Engineer: The target is a DUF3368 domain-containing protein from Archaea.

Target sequence: MIIFDNSVLSAFRRLKLLSNLKKLISSAIISKEVFNEYSNQWQKKIPKWIRITQPRDDIILDSIPVSLSIADLSLIRLALEHKIPIATDDKPLRQFAKNIGISIVGSLGLLKSLYQRRIIKTREEYLSFLESLQKDIYISDELMKWALEES

Starting binder: SLEEFEEKYGIEAALFILSDSPEDKAKYVLRKAKRKGNKEAAKIIKKVLKKAKKEKDEKIKKKMVDLLMEGIFYVNKGDSKEAKKTLEKILKL

In silico complex, binder last:
């Protein structure tokens, strides 16, 4: 089970790969704050396998960077409560989560995993999705070399 | 650069999270425990890795995967007591 940030959720909606992600991770959660961001952008329902969940309000966070939004904090609280990773490409959120022991996954790692698990069956399809993802996020030359490796 | 290393570790964490292999998860947890300086967890994880390489029962493998997912949370948090407790449960499977 994985928590989605709106950026990763929207990236995989745009790729039309949200149903493929279900095959990989089985279940996911988002906060109400993330759902509101998604709904404002897409004006479509989220897939049924992604559950909207409210975090507990009694989780105290310390030394919160000013760069983290209310939506970001809602995901941190969910991850602490459920001891599950956050899927996000947002560098401030990734850094804060790592500092407090939360595992992070990115869109690139999820996409490559769909290819490695043969959910994306051809290299040509994978490379097309990878090109599309590059329009949404910065991928360094080193990470691109890793993404292009056959596994 | 530091940013490139952090992205690589994030992608390695994604592959760990999505793997259903107890052996692959144990290798990742071992590397993370060593990086954190958690010597006691590292000793336990080496025993877990040996058990994971030999395990054939799919129900036991699934339990190992679940406990490794919990174990990495405590290793990342620096909670050596809970990391040890969680990882030791794997040896009793």
């Amino acid at each position: 089970m994985i928590i989605f940030d709106n950026s990763v959720l929207s990236a995989f909606r745009r790729l039309k790969l949200l149903s493929n992600l279900k095959k990989l991770i089985s279940s996911a959660i988002i906060s109400k704050e993330v759902f509101n961001e998604y709904s404002n952008q897409w004006q479509k329902k989220i897939p049924k396998w992604i559950r909207i969940t409210q975090p507990r309000d009694d989780i105290i966070l310390d030394s919160i960077p000013v760069s983290l939004s209310i939506a970001d904090l809602s995901l941190i609280r969910l991850a602490l409560e459920h001891k599950i990773p956050i899927a996000t490409d947002d560098k401030p959120l990734r850094q804060f989560a790592k500092n407090i022991g939360i595992s992070i996954v990115g869109s690139l790692g999820l996409l490559k995993s769909l290819y490695q698990r043969r959910i994306i069956k051809t290299r040509e399809e994978y490379l097309s999705f990878l090109e599309s993802l590059q329009k949404d996020i910065y991928i360094s030359d080193e990470l691109m070399k890793w993404a292009l490796e056959e596994s | 650069s530091l940013e490139e290393f952090e992205e690589k570790y994030g992608i390695e964490a994604a592959l760990f999270i999505l793997s259903d292999s107890p052996e692959d998860k144990a290798k990742y947890v071992l590397r993370k425990a060593k990086r954190k300086g958690n010597k006691e967890a590292a000793k336990i994880i080496k025993k877990v890795l040996k058990k994971a390489k030999k395990e054939k029962d799919e129900k036991i493998k699934k339990k190992m995967v679940d406990l490794l997912m919990e174990g990495i949370f405590y290793v990342n948090k620096g909670d050596s007591k809970e990391a040890k407790k969680t990882l030791e449960k794997i040896l009793k499977l």

All structures and binding effects here are predictions, not measurements.

In the first step, do the binder mutations E4H, G10Y and F73L sacrifice predicted binding strength?

Analyst: Yes, predicted strength falls, and the variant cannot be placed reliably on the target. Binder E4, in helix 1, sits against the like-charged target E142, loop residue G10 grazes target R94, I104 and V105, and F73, in helix 5, rests on target L80 and K83. Crowding by tyrosine or the smaller reach of leucine could be responsible. The starting binder remains the working design.

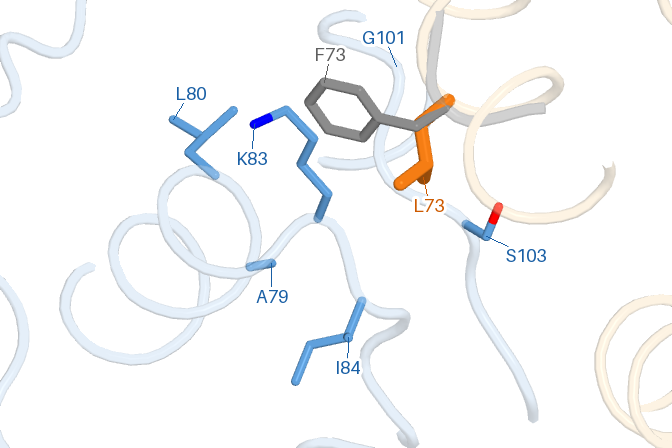
F73L overlaid on the earlier pose near target L80 and K83, with the old side chain gray, the new one orange and target residues blue. The close-ups each come from a single predicted structure, whose polar contacts are dashed; a bond that most other predictions lack is treated as absent in the text.

Engineer: Is L18K a predicted improvement or a regression?

Analyst: A regression, with no dependable pose. Binder L18, in helix 2, lies against target L24, and its backbone hydrogen-bonds to target R117. Lysine probably fits poorly because it brings a positive charge to a hydrophobic contact near an arginine. L18 stays.

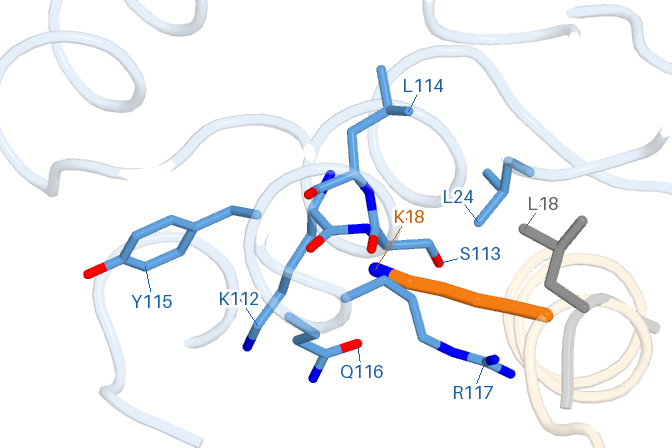
L18K overlaid on the earlier pose near target L24 and R117.

Engineer: In what direction, if any, would E6P move modelled binding?

Analyst: Upward, so it enters the working design. Binder E6, in helix 1, only brushes target R94, Q95 and K98. Proline makes no lasting contact, and binder A14 loses its packing on target V105, so the contacts don't explain the gain. Proline may help by restricting the backbone.

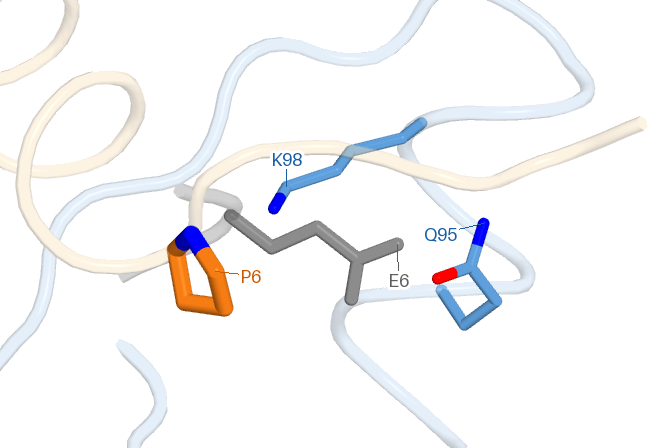
E6P with target Q95 and K98.

Engineer: Tell me if E4Q with I17N compromises predicted binding.

Analyst: Yes, severely, and no reliable pose emerges. Binder E4 has no stable target contact in the working design, whereas I17, in helix 2, rests on target P85. A polar asparagine on that nonpolar surface is the likelier cause, though neither mutation is tested alone. Both are dropped.

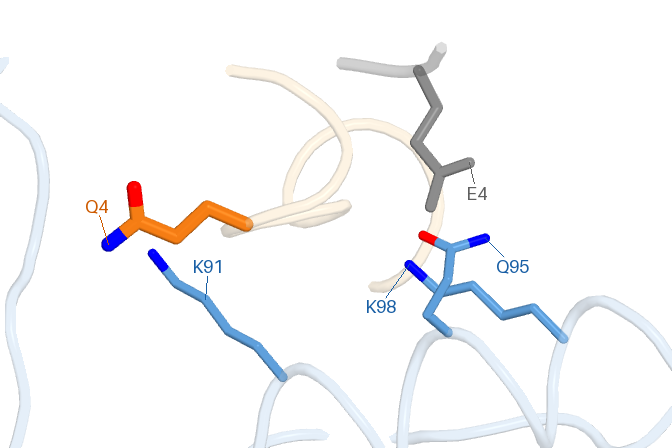
E4Q overlaid on the earlier pose near target K91, Q95 and K98.

Engineer: Does I11F sacrifice expected binding strength?

Analyst: No, expected strength is about the same. Binder I11, in the loop between helices 1 and 2, touches target W146. The larger phenylalanine keeps that contact and also reaches target G109, K112 and Q116, but the extra coverage brings no clear benefit. The working design keeps I11.

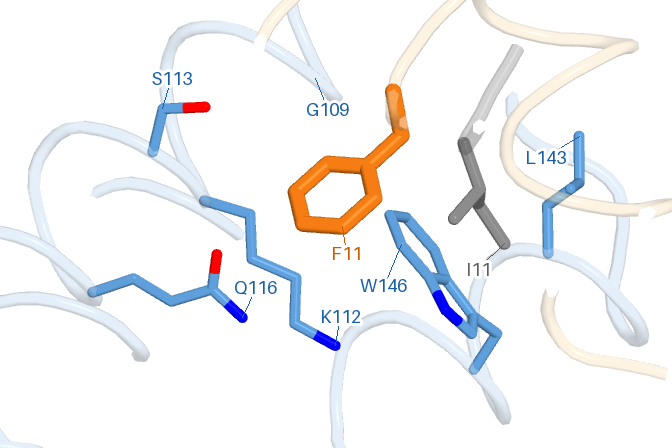
I11F with target G109, K112, Q116 and W146.

Engineer: Are E7N and N76H together an improvement or a regression in predicted binding?

Analyst: A large regression, leaving the pose uncertain, so neither is kept. Binder E7, in helix 1, leans on target L143, while N76, in helix 5, nestles against target G101 and hydrogen-bonds to its backbone. Histidine may not reproduce that close polar fit, but the shortened, uncharged residue 7 could also contribute.

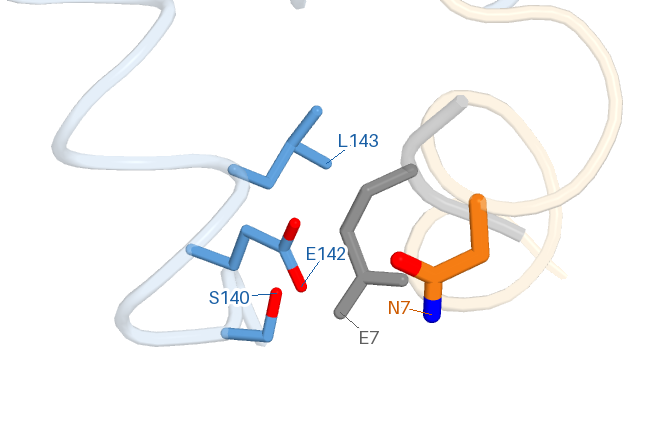
E7N overlaid on the earlier pose near target S140, E142 and L143.

Engineer: Which way would L15F with D24E move computed binding?

Analyst: Upward, and both are carried forward. Neither binder L15, in helix 2, nor D24, in helix 3, holds a steady target contact. After a shift in pose, F15 lies against target Q116 and R117, its backbone hydrogen-bonding to S113 and R117, and E24 forms a salt bridge with R117. Binder A14 also regains target V105. The broad ring and longer acid both plausibly suit the arginine, but their contributions can't be separated.

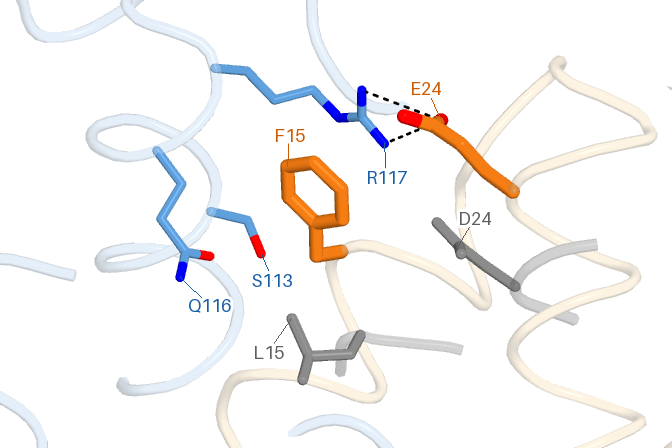
L15F and D24E with target S113, Q116 and R117.

Engineer: Tell me whether F73G compromises modelled binding.

Analyst: Yes, badly, and the binder has no convincing placement. Its F73 covers target L80, K83 and G101. Glycine removes the ring and tends to destabilize helices, so lost packing and a looser helix 5 are both plausible causes. F73 stays.

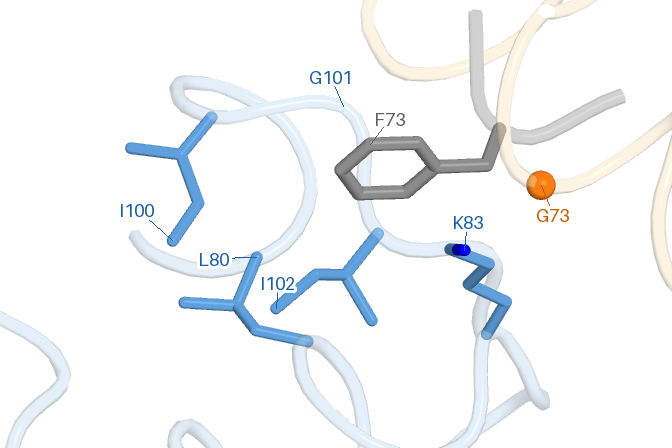
F73G with target L80, K83 and G101.

Engineer: Do L2I and E24F sacrifice predicted strength?

Analyst: Yes, predicted strength drops, and both are discarded. Binder L2, near the N-terminus, has no regular contact, and isoleucine only skims target Q116 and W146. Phenylalanine at 24 gives up the salt bridge to target R117 and finds no replacement. Binder F15 also slips off R117, although F5 gains target W146. The weakened hold on the arginine is the likelier explanation.

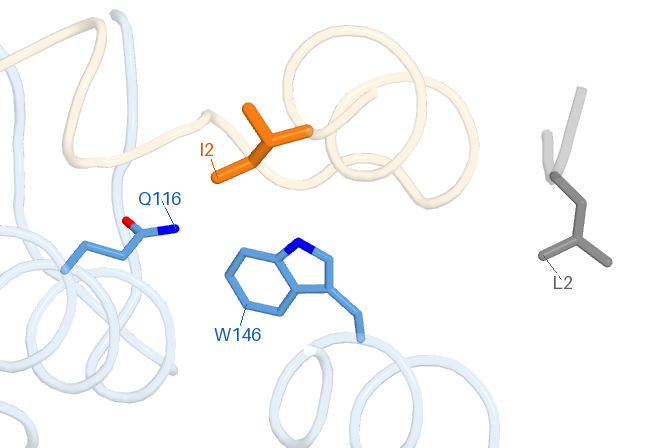
L2I near target Q116 and W146, with the old binder overlaid on the new pose.

Engineer: Is the combination of E7P, F15M and E70I a modelled improvement or a regression?

Analyst: A regression, so the working design stands. Proline at binder position 7 gains contact with target E142 and L143, and I70, in helix 5, touches target K83 as glutamate does. But M15 merely grazes target Q116, without F15's hydrogen bonds or packing on R117. The pose shifts and binder E24's salt bridge breaks. Losses around R117 may outweigh the gains, though no single mutation can be blamed.

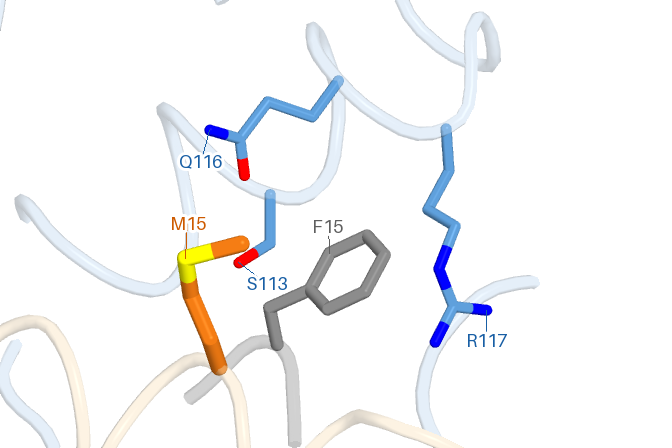
F15M with target S113, Q116 and R117.

Engineer: In what direction would P6F, E7V and N76Y move predicted binding?

Analyst: Sharply downward, with no trustworthy pose, and none is kept. Binder P6 and E7 lack steady target contacts, while N76 hydrogen-bonds to target S103 and the backbone of G101. Tyrosine may be too bulky there, but this step also removes the helpful proline.

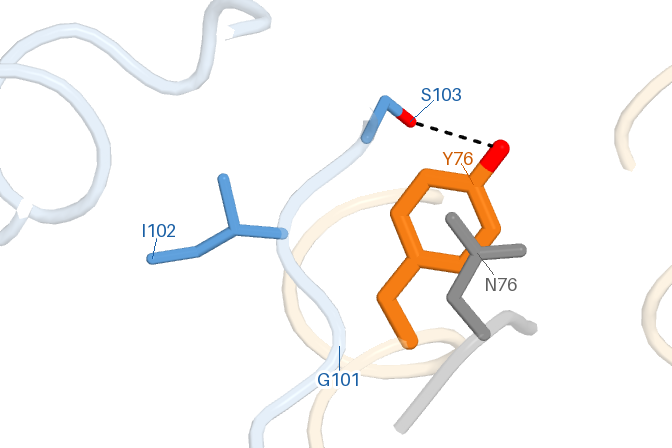
N76Y with target G101, I102 and S103.

Engineer: Tell me if L2K with F73W compromises expected binding.

Analyst: Yes, expected binding is far weaker and the pose is unresolved. Binder L2 has no settled contact to lose, so suspicion falls on tryptophan, which may overfill F73's place against target L80, K83 and G101. An effect of the lysine isn't excluded. Both are dropped.

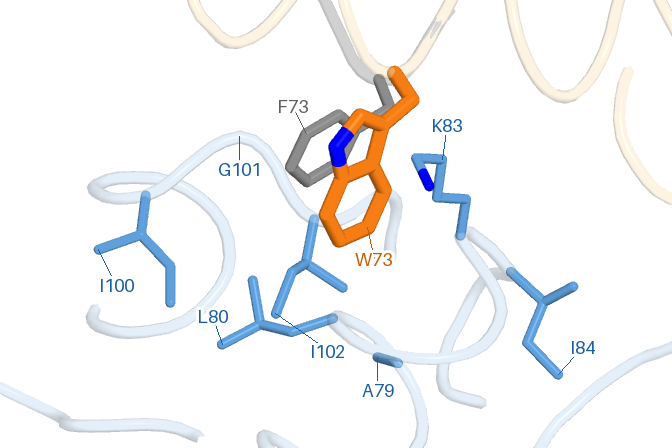
F73W with target L80, K83 and G101.

Engineer: Does S19Q sacrifice computed binding strength?

Analyst: Yes, computed strength declines. Binder S19, in the loop after helix 2, lightly touches target R117, and glutamine keeps no steady contact. The pose shifts: binder F5 and A13 pick up target E142 and V105, respectively, but F15 loses its hydrogen bonds and its packing on R117. The small serine may leave room for that arrangement, and it stays.

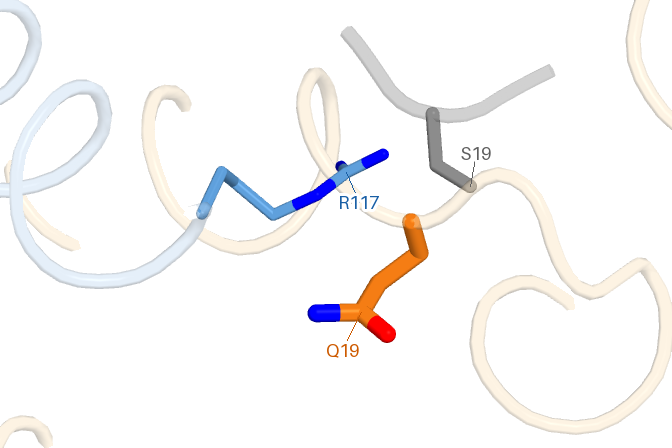
S19Q with target R117.

Engineer: Are E7D, I11F and I72L together a predicted improvement or a regression?

Analyst: A large improvement, and all three join the working design. Binder D7 forms a salt bridge with target K98, where E7 has no steady partner. Residue 11 leaves target K112 and W146 and settles its ring on R94, I104, V105 and G106. Residue 72, in helix 5, barely reaches target S103 either way. Binder F5 gains target W146, E12 gains S103, and Y9's backbone bonds to R94, while N76 loses its bond to G101. I11F alone made little difference earlier, so its value may depend on the surrounding mutations.

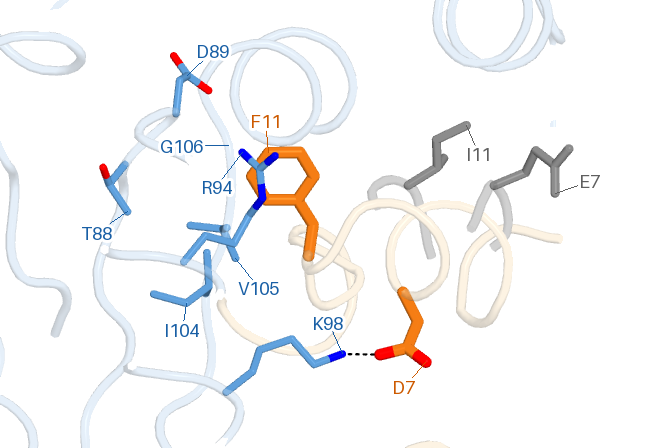
I11F and E7D near target R94, K98, I104 and V105, with the old binder overlaid on the new pose.

Engineer: Which way would E24R with L72E move modelled binding?

Analyst: Steeply downward, so neither is kept. Binder R24 replaces the salt bridge with a like charge beside target R117, which probably repels it. Binder E72 gains a hydrogen bond to target S103 and D20 pairs with R117, but the pose shifts, and binder K8 and Y9 lose their polar links to target E142.

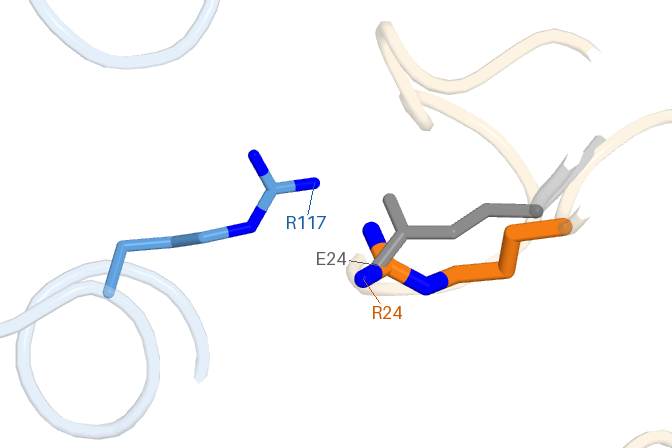
E24R with target R117.

Engineer: Tell me if E24H compromises predicted binding.

Analyst: Yes, greatly. Histidine makes no lasting contact, so the salt bridge to target R117 disappears. Farther off, binder F11 loses target I104 and V105 while gaining L143, and Y9 loses its bond to target R94. This lone mutation suggests that the acid helps hold the whole pose. E24 stays.

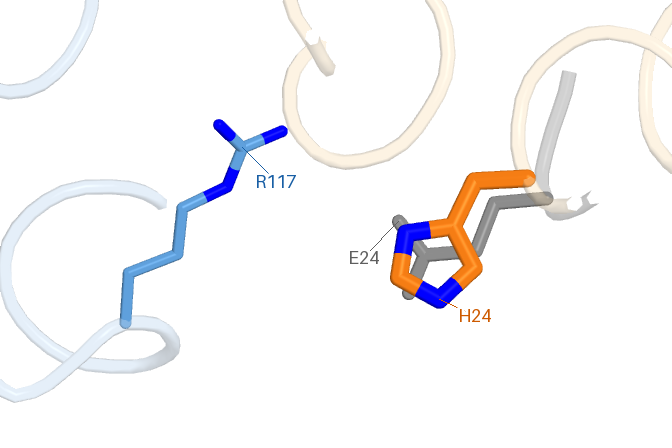
E24H with target R117.

Engineer: Does L2V sacrifice expected strength?

Analyst: No, expected strength is roughly preserved. Binder L2 now touches target Q116, and the shorter valine doesn't, which suggests that contact is dispensable. The working design keeps L2.

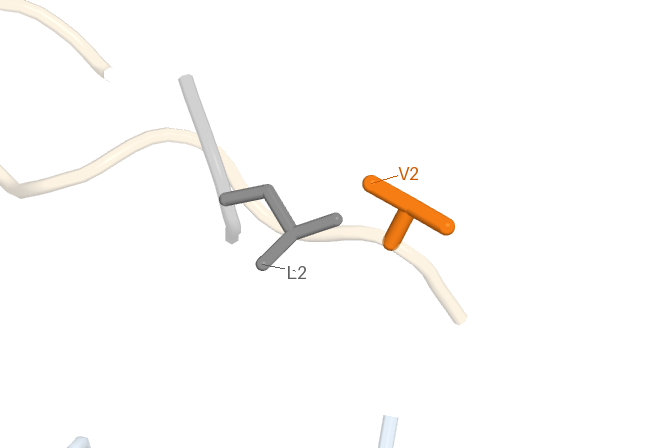
L2V with the old binder overlaid on the new pose and no target residue close enough to draw.

Engineer: Which design is best overall, and what does this target want?

Analyst: The best carries E6P, E7D, I11F, L15F, D24E and I72L. It is predicted to bind far better than the starting binder, with a confidently modelled interface.

Final binder: SLEEFPDKYGFEAAFFILSDSPEEKAKYVLRKAKRKGNKEAAKIIKKVLKKAKKEKDEKIKKKMVDLLMEGLFYVNKGDSKEAKKTLEKILKL

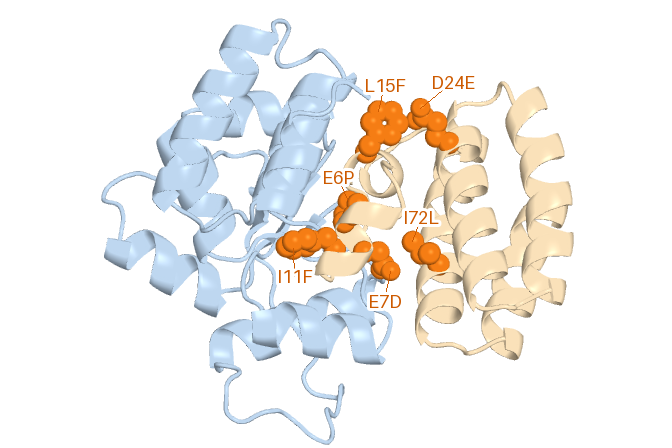
The final complex, with the target pale blue, the binder pale orange and the mutated side chains as orange spheres.

The predictions favor nonpolar packing supported by well-placed charges. The clearest evidence, from single mutations, supports binder F73 against target L80 and K83, hydrophobic L18 against target L24, and acidic E24 paired with target R117. Proline at binder position 6 and a small serine at 19 are also preferred to the glutamate and glutamine they are directly compared with.

Combined mutations give less certain support for binder F15 on target Q116 and R117, aromatic F11 on target I104 and V105, acidic D7 near target K98, nonpolar I17 on target P85, and compact, polar N76 beside target G101. Binder position 2 tolerates a smaller side chain.

The predictions argue against a positive charge at binder position 18, removing the acid at 24, or lengthening 19 to glutamine. They also discourage losing the ring at 73 and, more tentatively, enlarging 73 or 76. New contacts elsewhere repeatedly fail to compensate when the binder's hold on target R117 loosens.